The starting design is a 92-residue minibinder that lays its first helix across a bacterial antitoxin Xre/MbcA/ParS-like toxin-binding domain-containing protein. Every structure and effect described here is a computed prediction, and no binding has been measured.

Target sequence: MASAVATIIDGLRQRGGLKGTDVANIATVSPATVSRWMSGTSFPHPKTQLLISDLRYVVDRLAELYNPEETRVWLYSKHRLLNGERAIDLIHSGRADEVLAVIESLDEGSYT

Starting design: SNLSPQERRRLEFYRAQGLEMIRALARGEEVIVDGEPIDQEDADFLARVAGSYPSVPSEIADEFARTVRAYAAGEVSLEELAPVARKFLAAL

Predicted complex (target, then binder):
């Protein structure tokens, strides 16, 4: 599945400042595994496909508020509204909906 | 509404991924998932992708679903699966 996953990972880099090694870290796979996805010689397991899709959507929502460097920092930071957890850890655990709920609350309350 | 934006993006990616795998099968190419040939979980995933297209007659999607599951079980060959995958793609 070279083109669909490669498109998502390229978007993660451009909009969220996430490199292939960040994707490998969040998905708990080797960097070589991500390289095989990018080259089309292997496909991610369906469970991993959902994780990658959720990560991209979270990044897209954060990109409405932050530049790529800020987005990456936000993802790796512990947040009180996430009960002291990092967004990347919640996404890894299949809990991206909780991260999105927090982002929605920031968007609704962010005005001056 | 019916689908949240998150659910819609999951479906779009789900379908795109599944179609790439189905196209490879239709070309007679072995599909590798995490270093291994497709297993029953992968076949179930592909069956759900095929069944997610309202434009495809159900009998065509069902034939693909049965055949890809049989392929993952070692009961049919890739040479037998490929024309069934091509028939599905032609109906899209």
């Amino acid at each position: 599945m070279a083109s669909a996953v490669a498109t998502i990972i390229d978007g993660l880099r451009q909009r969220g400042g996430l490199k292939g090694t960040d994707v490998a870290n969040i998905a708990t796979v080797s960097p070589a595994t991500v390289s095989r996805w990018m080259s089309g010689t292997s496909f991610p397991h369906p469970k991993t496909q959902l994780l990658i899709s959720d990560l991209r959507y979270v990044v897209d929502r954060l990109a409405e508020l932050y530049n790529p460097e800020e987005t990456r920092v936000w993802l790796y930071s512990k947040h009180r509204l996430l009960n002291g957890e990092r967004a990347i850890d919640l996404i890894h655990s299949g809990r991206a909906d909780e991260v999105l709920a927090v982002i929605e609350s920031l968007d609704e309350g962010s005005y001056t | 509404s019916n689908l949240s934006p998150q659910e819609r993006r999951r479906l779009e990616f789900y379908r795109a991924q599944g179609l790439e795998m189905i196209r490879a099968l239709a070309r007679g190419e072995e599909v590798i998932v995490d270093g291994e040939p497709i297993d029953q979980e992968d076949a179930d995933f592909l069956a759900r992708v095929a069944g997610s297209y309202p434009s495809v007659p159900s009998e065509i999607a069902d034939e693909f679903a049965r055949t890809v599951r049989a392929y993952a079980a070692g009961e049919v060959s890739l040479e037998e699966l490929a024309p069934v995958a091509r028939k599905f793609l032609a109906a899209l």

At one end of the helix, binder Pro5, Gln6 and Arg9 gather around target Tyr57, while Arg9 and Arg10 form salt bridges with target Asp60 and Asp54, respectively. Midway, binder Phe13 rests against target Ala4, Val5, Ile8, Gln49 and Ser53. Farther along, binder Glu20, Met21 and the following loop meet the target loop bearing Phe43 and His45. Each round edits the best design so far, called the parent sequence.

## Round 1: p.Glu20Val

Against the parent sequence, p.Glu20Val is predicted to be far worse. Binder Glu20 lies against target Ser3, Ala4 and Phe43 and hydrogen-bonds to the Ala4 backbone. Valine's short, nonpolar side chain cannot make that bond, a plausible cause, although the variant cannot be placed reliably on the target.

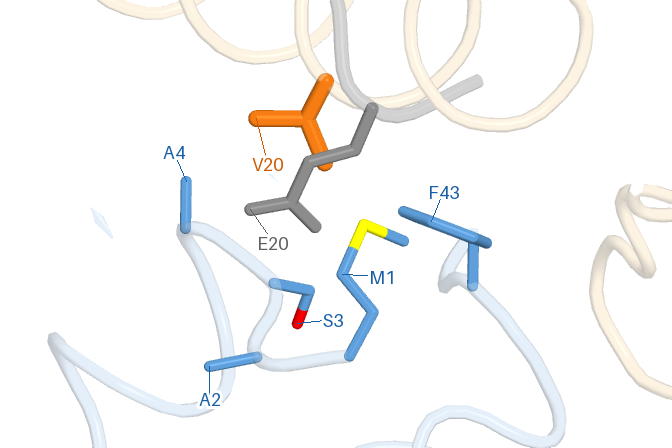
The p.Glu20Val edit, with the old side chain gray, the new one orange, and target residues including Ser3, Ala4 and Phe43 blue. These views use one predicted model apiece and draw its polar contacts as dashes; the text goes by what most predictions agree on, which may be fewer bonds.

## Round 2: p.Glu20Tyr

The computed result for p.Glu20Tyr is weaker binding. No dependable arrangement of the complex emerges, but a bulky, neutral ring is probably a poor substitute for a carboxylate beside the target backbone. Glutamate stays.

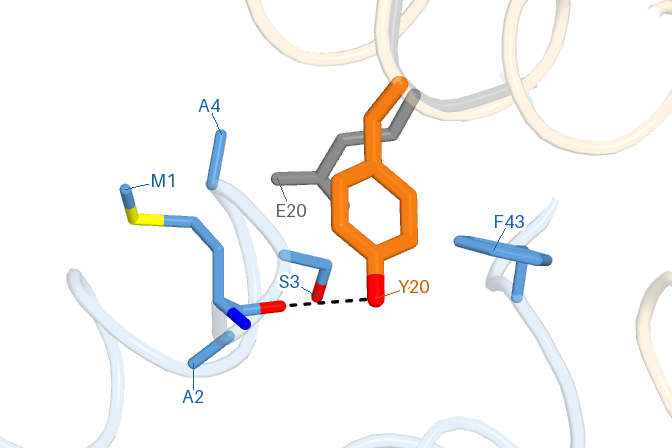
The p.Glu20Tyr edit with target Ser3, Ala4 and Phe43.

## Round 3: p.Arg10Gln

In the p.Arg10Gln variant, the predicted interaction is weakened. Binder Arg10 pairs with target Asp54, and neutral glutamine cannot supply that salt bridge. The variant's placement is uncertain, so the lost charge is only a likely explanation. Arginine is retained.

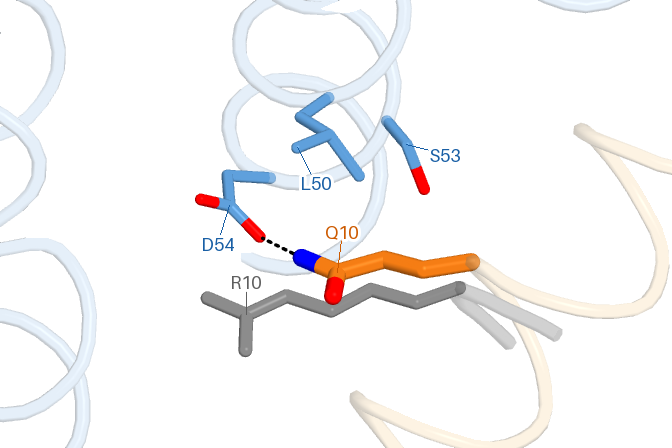
The p.Arg10Gln edit with target Leu50, Ser53 and Asp54.

## Round 4: p.Pro5Phe

Compared with the parent sequence, p.Pro5Phe is modelled as worse and is dropped. Binder Pro5 rests on target Tyr57, whereas the phenylalanine variant has no trustworthy binding geometry. Proline often suits the first turn of a helix, an advantage that may be lost here.

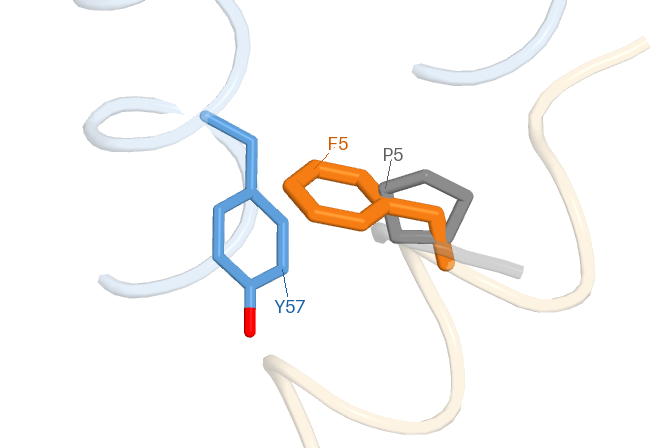
The p.Pro5Phe edit with target Tyr57.

## Round 5: p.Tyr53Ile

For p.Tyr53Ile, the computation gives tighter binding, and the edit is carried forward. Neither residue at this binder loop position makes lasting contact with the target. Elsewhere, binder Arg10 gains a backbone hydrogen bond with target Ser53, and binder Phe13 and Tyr14 reach target Ile52 and Gln49, respectively. The effect appears indirect, perhaps through a change in how the first helix sits.

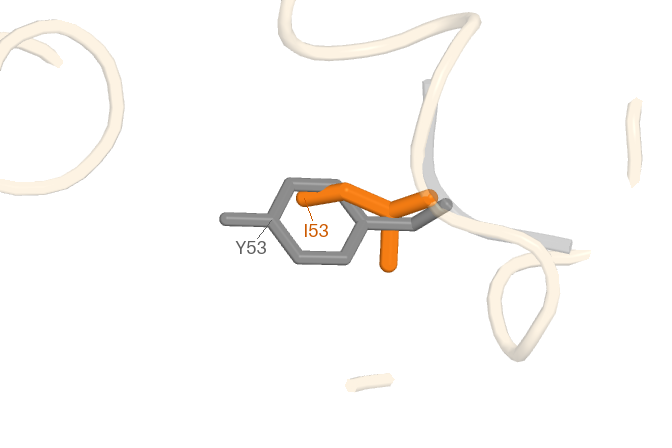
The p.Tyr53Ile edit, with the old binder laid onto the new pose and no target residue near enough to draw.

## Round 6: p.Glu20Leu

With p.Glu20Leu, the modelled interaction is greatly weakened. Leucine approaches glutamate in size, but its side chain cannot hydrogen-bond to the backbone of target Ala4. The complex is too uncertain to inspect, though the result suggests that filling this space is not enough.

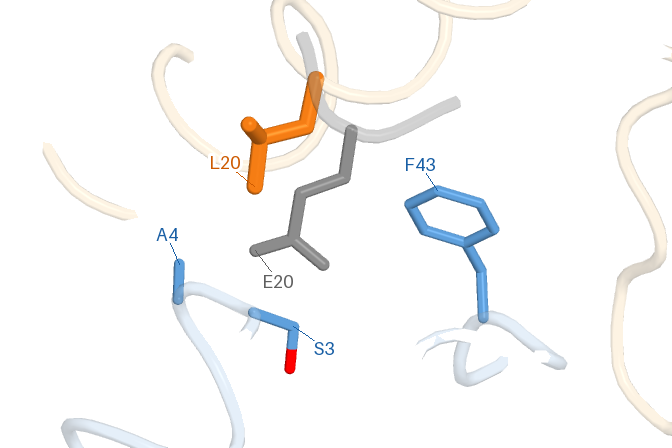
The p.Glu20Leu edit with target Ser3, Ala4 and Phe43.

## Round 7: p.Glu20Gln

The prediction ranks p.Glu20Gln below the parent sequence. Glutamine keeps the hydrogen bond to the target Ala4 backbone and still touches Ser3 and Phe43, but packing against Ala4 is lost, as is the contact of binder Gln17 with target Pro44. Since the shape hardly changes, charge probably matters: target Ala4 lies at the start of a helix, where exposed backbone amides favor a carboxylate.

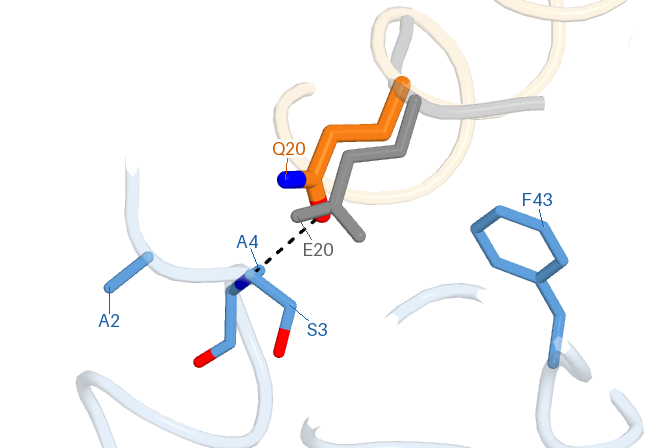
The p.Glu20Gln edit with target Ser3, Ala4 and Phe43.

## Round 8: p.Gln6Ile

Computed binding for p.Gln6Ile is essentially unaltered, so the parent sequence stands. Binder Gln6 hydrogen-bonds to target Asp54 and Asp97 and leans on Tyr57 and Leu100. Isoleucine gives up those bonds while packing against Asp54, Tyr57 and Leu100. Among other shifts, binder Gln17 gains a hydrogen bond to the target Val5 backbone, while binder Phe13 loses target Ile52. Gains and losses may cancel.

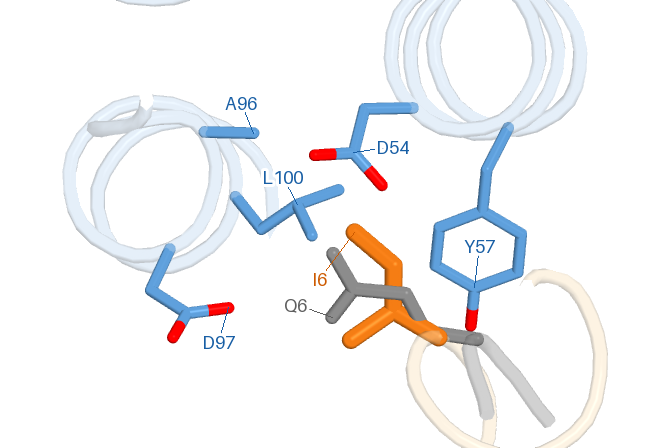
The p.Gln6Ile edit with target Asp54, Tyr57, Asp97 and Leu100.

## Round 9: p.Met21Phe

In the p.Met21Phe variant, the interaction is predicted to be much weaker. Binder Met21 lies against target Phe43, and its replacement leaves no convincing model of the complex. A rigid ring may not fit where the flexible methionine can adapt. Methionine stays.

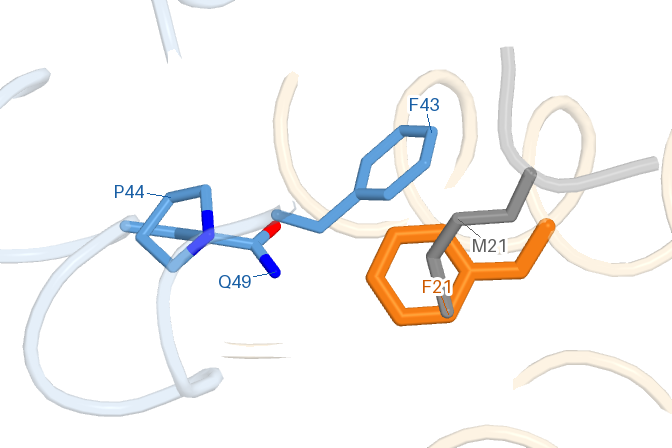
The p.Met21Phe edit with target Phe43, Pro44 and Gln49.

## Round 10: p.Gln17Val

Relative to the parent sequence, p.Gln17Val is predicted to be far better, and it is adopted. Binder Gln17 touches target Pro44 and Gln49, while valine keeps only Gln49. Binder Tyr14 gains target Leu50, and binder Asp34 loses its packing against target His45. A compact nonpolar group may be easier to bury here than an amide, but the contacts alone do not explain so large a gain.

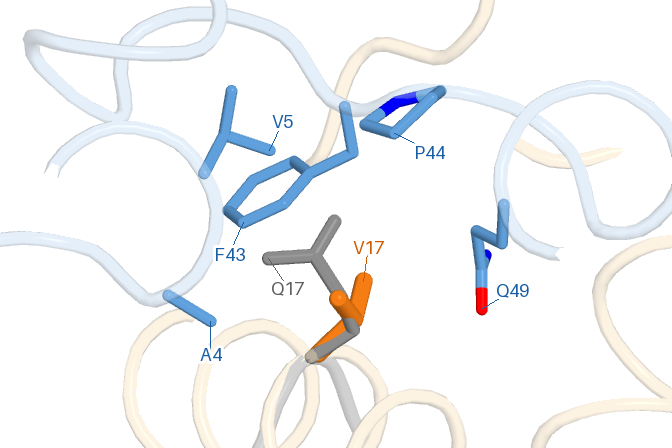
The p.Gln17Val edit with target Ala4, Val5, Phe43, Pro44 and Gln49.

## Round 11: p.Tyr14Trp and p.Ala16Leu

Together, p.Tyr14Trp and p.Ala16Leu give much weaker computed binding, and neither is kept. Binder Tyr14 touches target Gln49 and Leu50, but tryptophan retains only Gln49. Binder position 16 merely grazes target Ala4 before and after, and binder Gln6 loses its hydrogen bond to target Asp97. Added bulk may unsettle the helix, though the effects of the two edits cannot be separated.

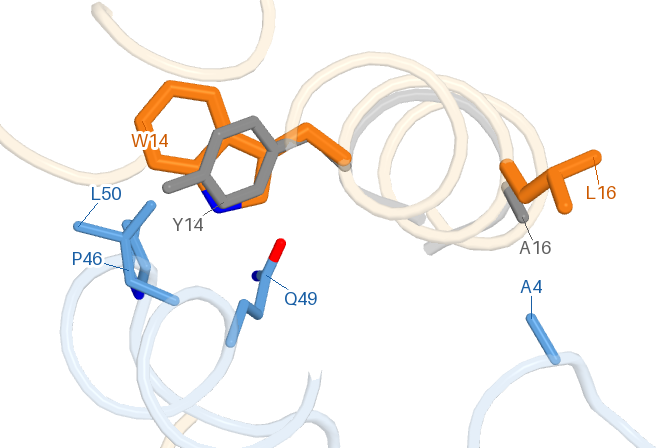
The p.Tyr14Trp and p.Ala16Leu edits with target Ala4, Pro46, Gln49 and Leu50.

## Round 12: p.Glu20Tyr and p.Phe45Tyr

In the variant carrying p.Glu20Tyr and p.Phe45Tyr, the predicted interaction is sharply weakened. Binder Tyr20 touches target Met1, Ser3 and Ala4 but lacks glutamate's backbone hydrogen bond and Phe43 contact. In the binder's second helix, Tyr45 stays on target Pro46 and trades packing against Gln49 for a hydrogen bond. Binder Tyr14 also loses target Gln49 and Leu50. Round 2 casts suspicion on p.Glu20Tyr, while the effect of p.Phe45Tyr alone is unknown. Both are dropped.

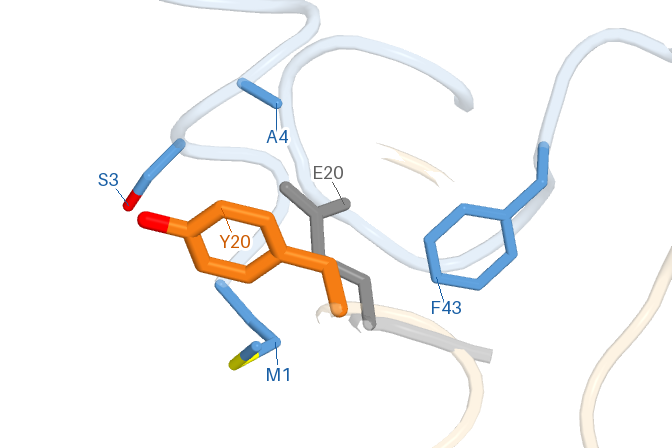
The p.Glu20Tyr edit with target Met1, Ser3, Ala4 and Phe43.

## Round 13: p.Tyr14Gln and p.Ala24Lys

The pair p.Tyr14Gln and p.Ala24Lys is modelled as better than the parent sequence, and both edits are carried forward. Binder Gln14 preserves the packing against target Gln49 and Leu50 and adds hydrogen bonds to Gln49 and the Pro46 backbone. Where binder Ala24 makes no consistent contact, the longer lysine lies along target Phe43 and hydrogen-bonds to the Gly40 backbone. Binder Gln6 exchanges its bond to target Asp97 for packing against Asp54. Either edit, or both, could account for the gain.

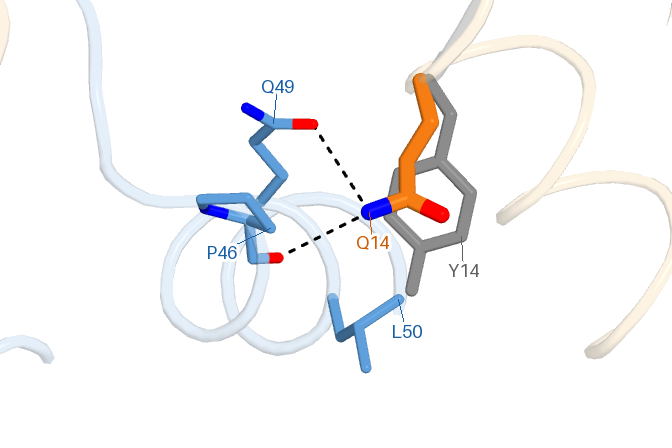
The p.Tyr14Gln edit with target Pro46, Gln49 and Leu50.

## Round 14: p.Gly35Gln

For p.Gly35Gln, computed binding is about the same, and glycine stays. In the binder loop, Gly35 only brushes target Ser42, whereas glutamine reaches target Arg36. Meanwhile, binder Ile32 loses a backbone hydrogen bond with target Ser42, which may offset the new contact.

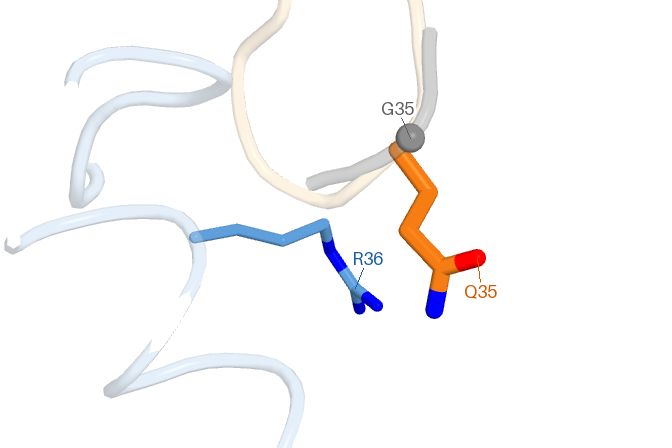
The p.Gly35Gln edit with target Arg36.

## Round 15: p.Met21Val

With p.Met21Val, the modelled interaction is weakened, and the edit is discarded. Valine still touches target Phe43, and binder Arg9 even gains a backbone hydrogen bond with target Ser53, so the contacts do not explain the decline. Taken with round 9, it suggests that a flexible, unbranched chain fits better than a ring or a short branched one.

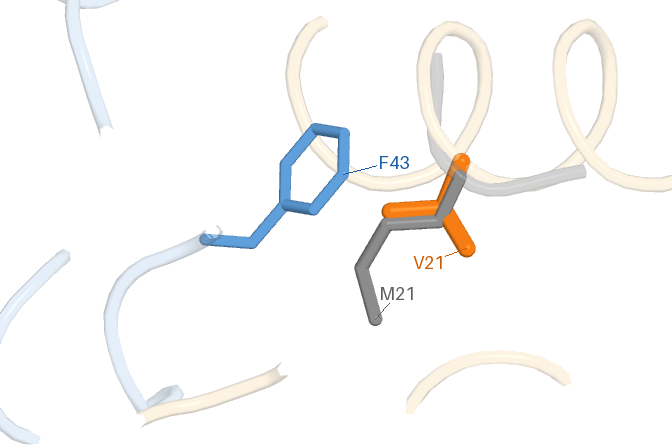
The p.Met21Val edit with target Phe43.

## Round 16: p.Asp34Asn

The prediction puts p.Asp34Asn about level with the parent sequence, which is retained. Binder Asp34 now only skims target Ser42, Phe43 and His45. Asparagine hydrogen-bonds to target Trp37, makes backbone hydrogen bonds with Ser42 and Phe43, and rests on His45. The added bonds may do little more than replace those these groups would make with water.

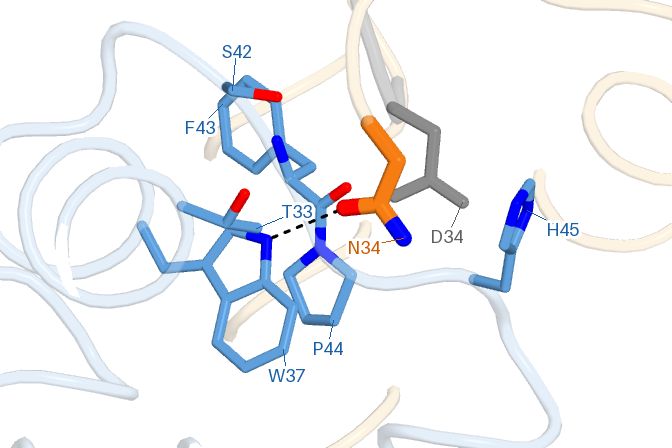
The p.Asp34Asn edit with target Trp37, Ser42, Phe43 and His45.

## Round 17: p.Pro5Ile and p.Gln14Lys

Computed for p.Pro5Ile with p.Gln14Lys, binding is weaker, and neither edit is kept. Isoleucine maintains proline's contact with target Tyr57. Binder Lys14 touches only target Leu50, losing glutamine's packing against Gln49 and its hydrogen bonds to Gln49 and the Pro46 backbone. That loss is a plausible cause, but removing the proline may also contribute.

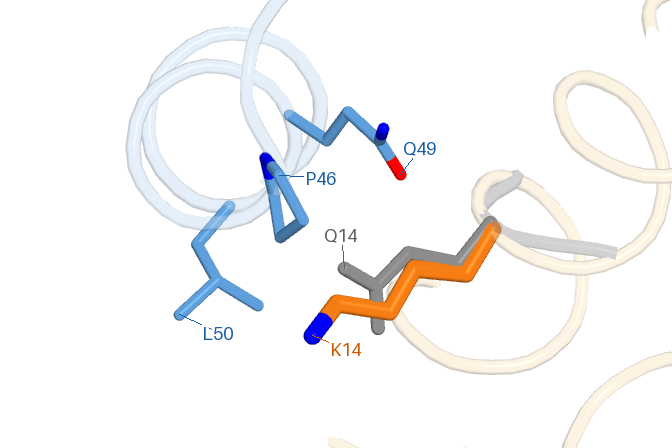
The p.Gln14Lys edit with target Pro46, Gln49 and Leu50.

## The resulting design and the target's preferences

The best design of the series carries p.Tyr14Gln, p.Gln17Val, p.Ala24Lys and p.Tyr53Ile. It is predicted to be far better than the starting design, and its interface is modelled with confidence.

Final design: SNLSPQERRRLEFQRAVGLEMIRKLARGEEVIVDGEPIDQEDADFLARVAGSIPSVPSEIADEFARTVRAYAAGEVSLEELAPVARKFLAAL

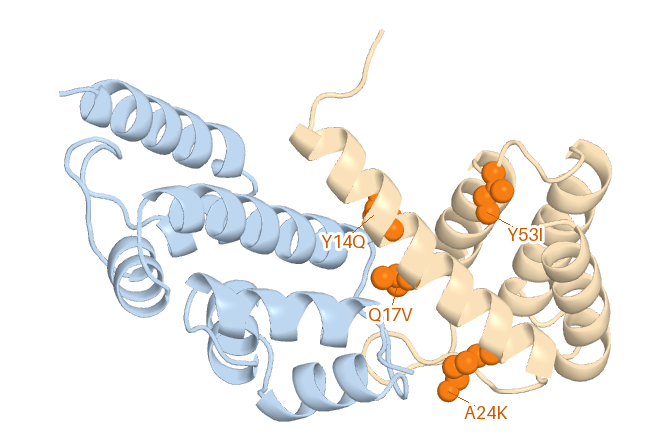
The whole final complex, with the target pale blue, the binder pale orange and the side chains that differ from the start as orange spheres.

The predictions favor a binder whose first helix carries most of the interface. At one end, they favor Pro5 against target Tyr57 and a positive Arg10 opposite target Asp54, while binder position 6 accepts glutamine or isoleucine. Binder Arg9 and Phe13 keep their salt bridge and broad packing, respectively, although no edit tests them.

In the middle, the models prefer a compact, nonpolar Val17 against target Gln49. Beyond it they favor a negative Glu20 at the target Ala4 backbone and a flexible Met21 on target Phe43. Binder Gln14 and Lys24, which combine packing with hydrogen bonds to the target backbone, are favored as a pair. Away from the interface, isoleucine is preferred to tyrosine at binder position 53.

The predictions argue against removing the charge at binder position 10 or 20, placing phenylalanine at 5, using an aromatic or short branched residue at 21, or enlarging 14 and 16 together. Extra contacts from binder loop positions 34 and 35 bring no clear predicted benefit.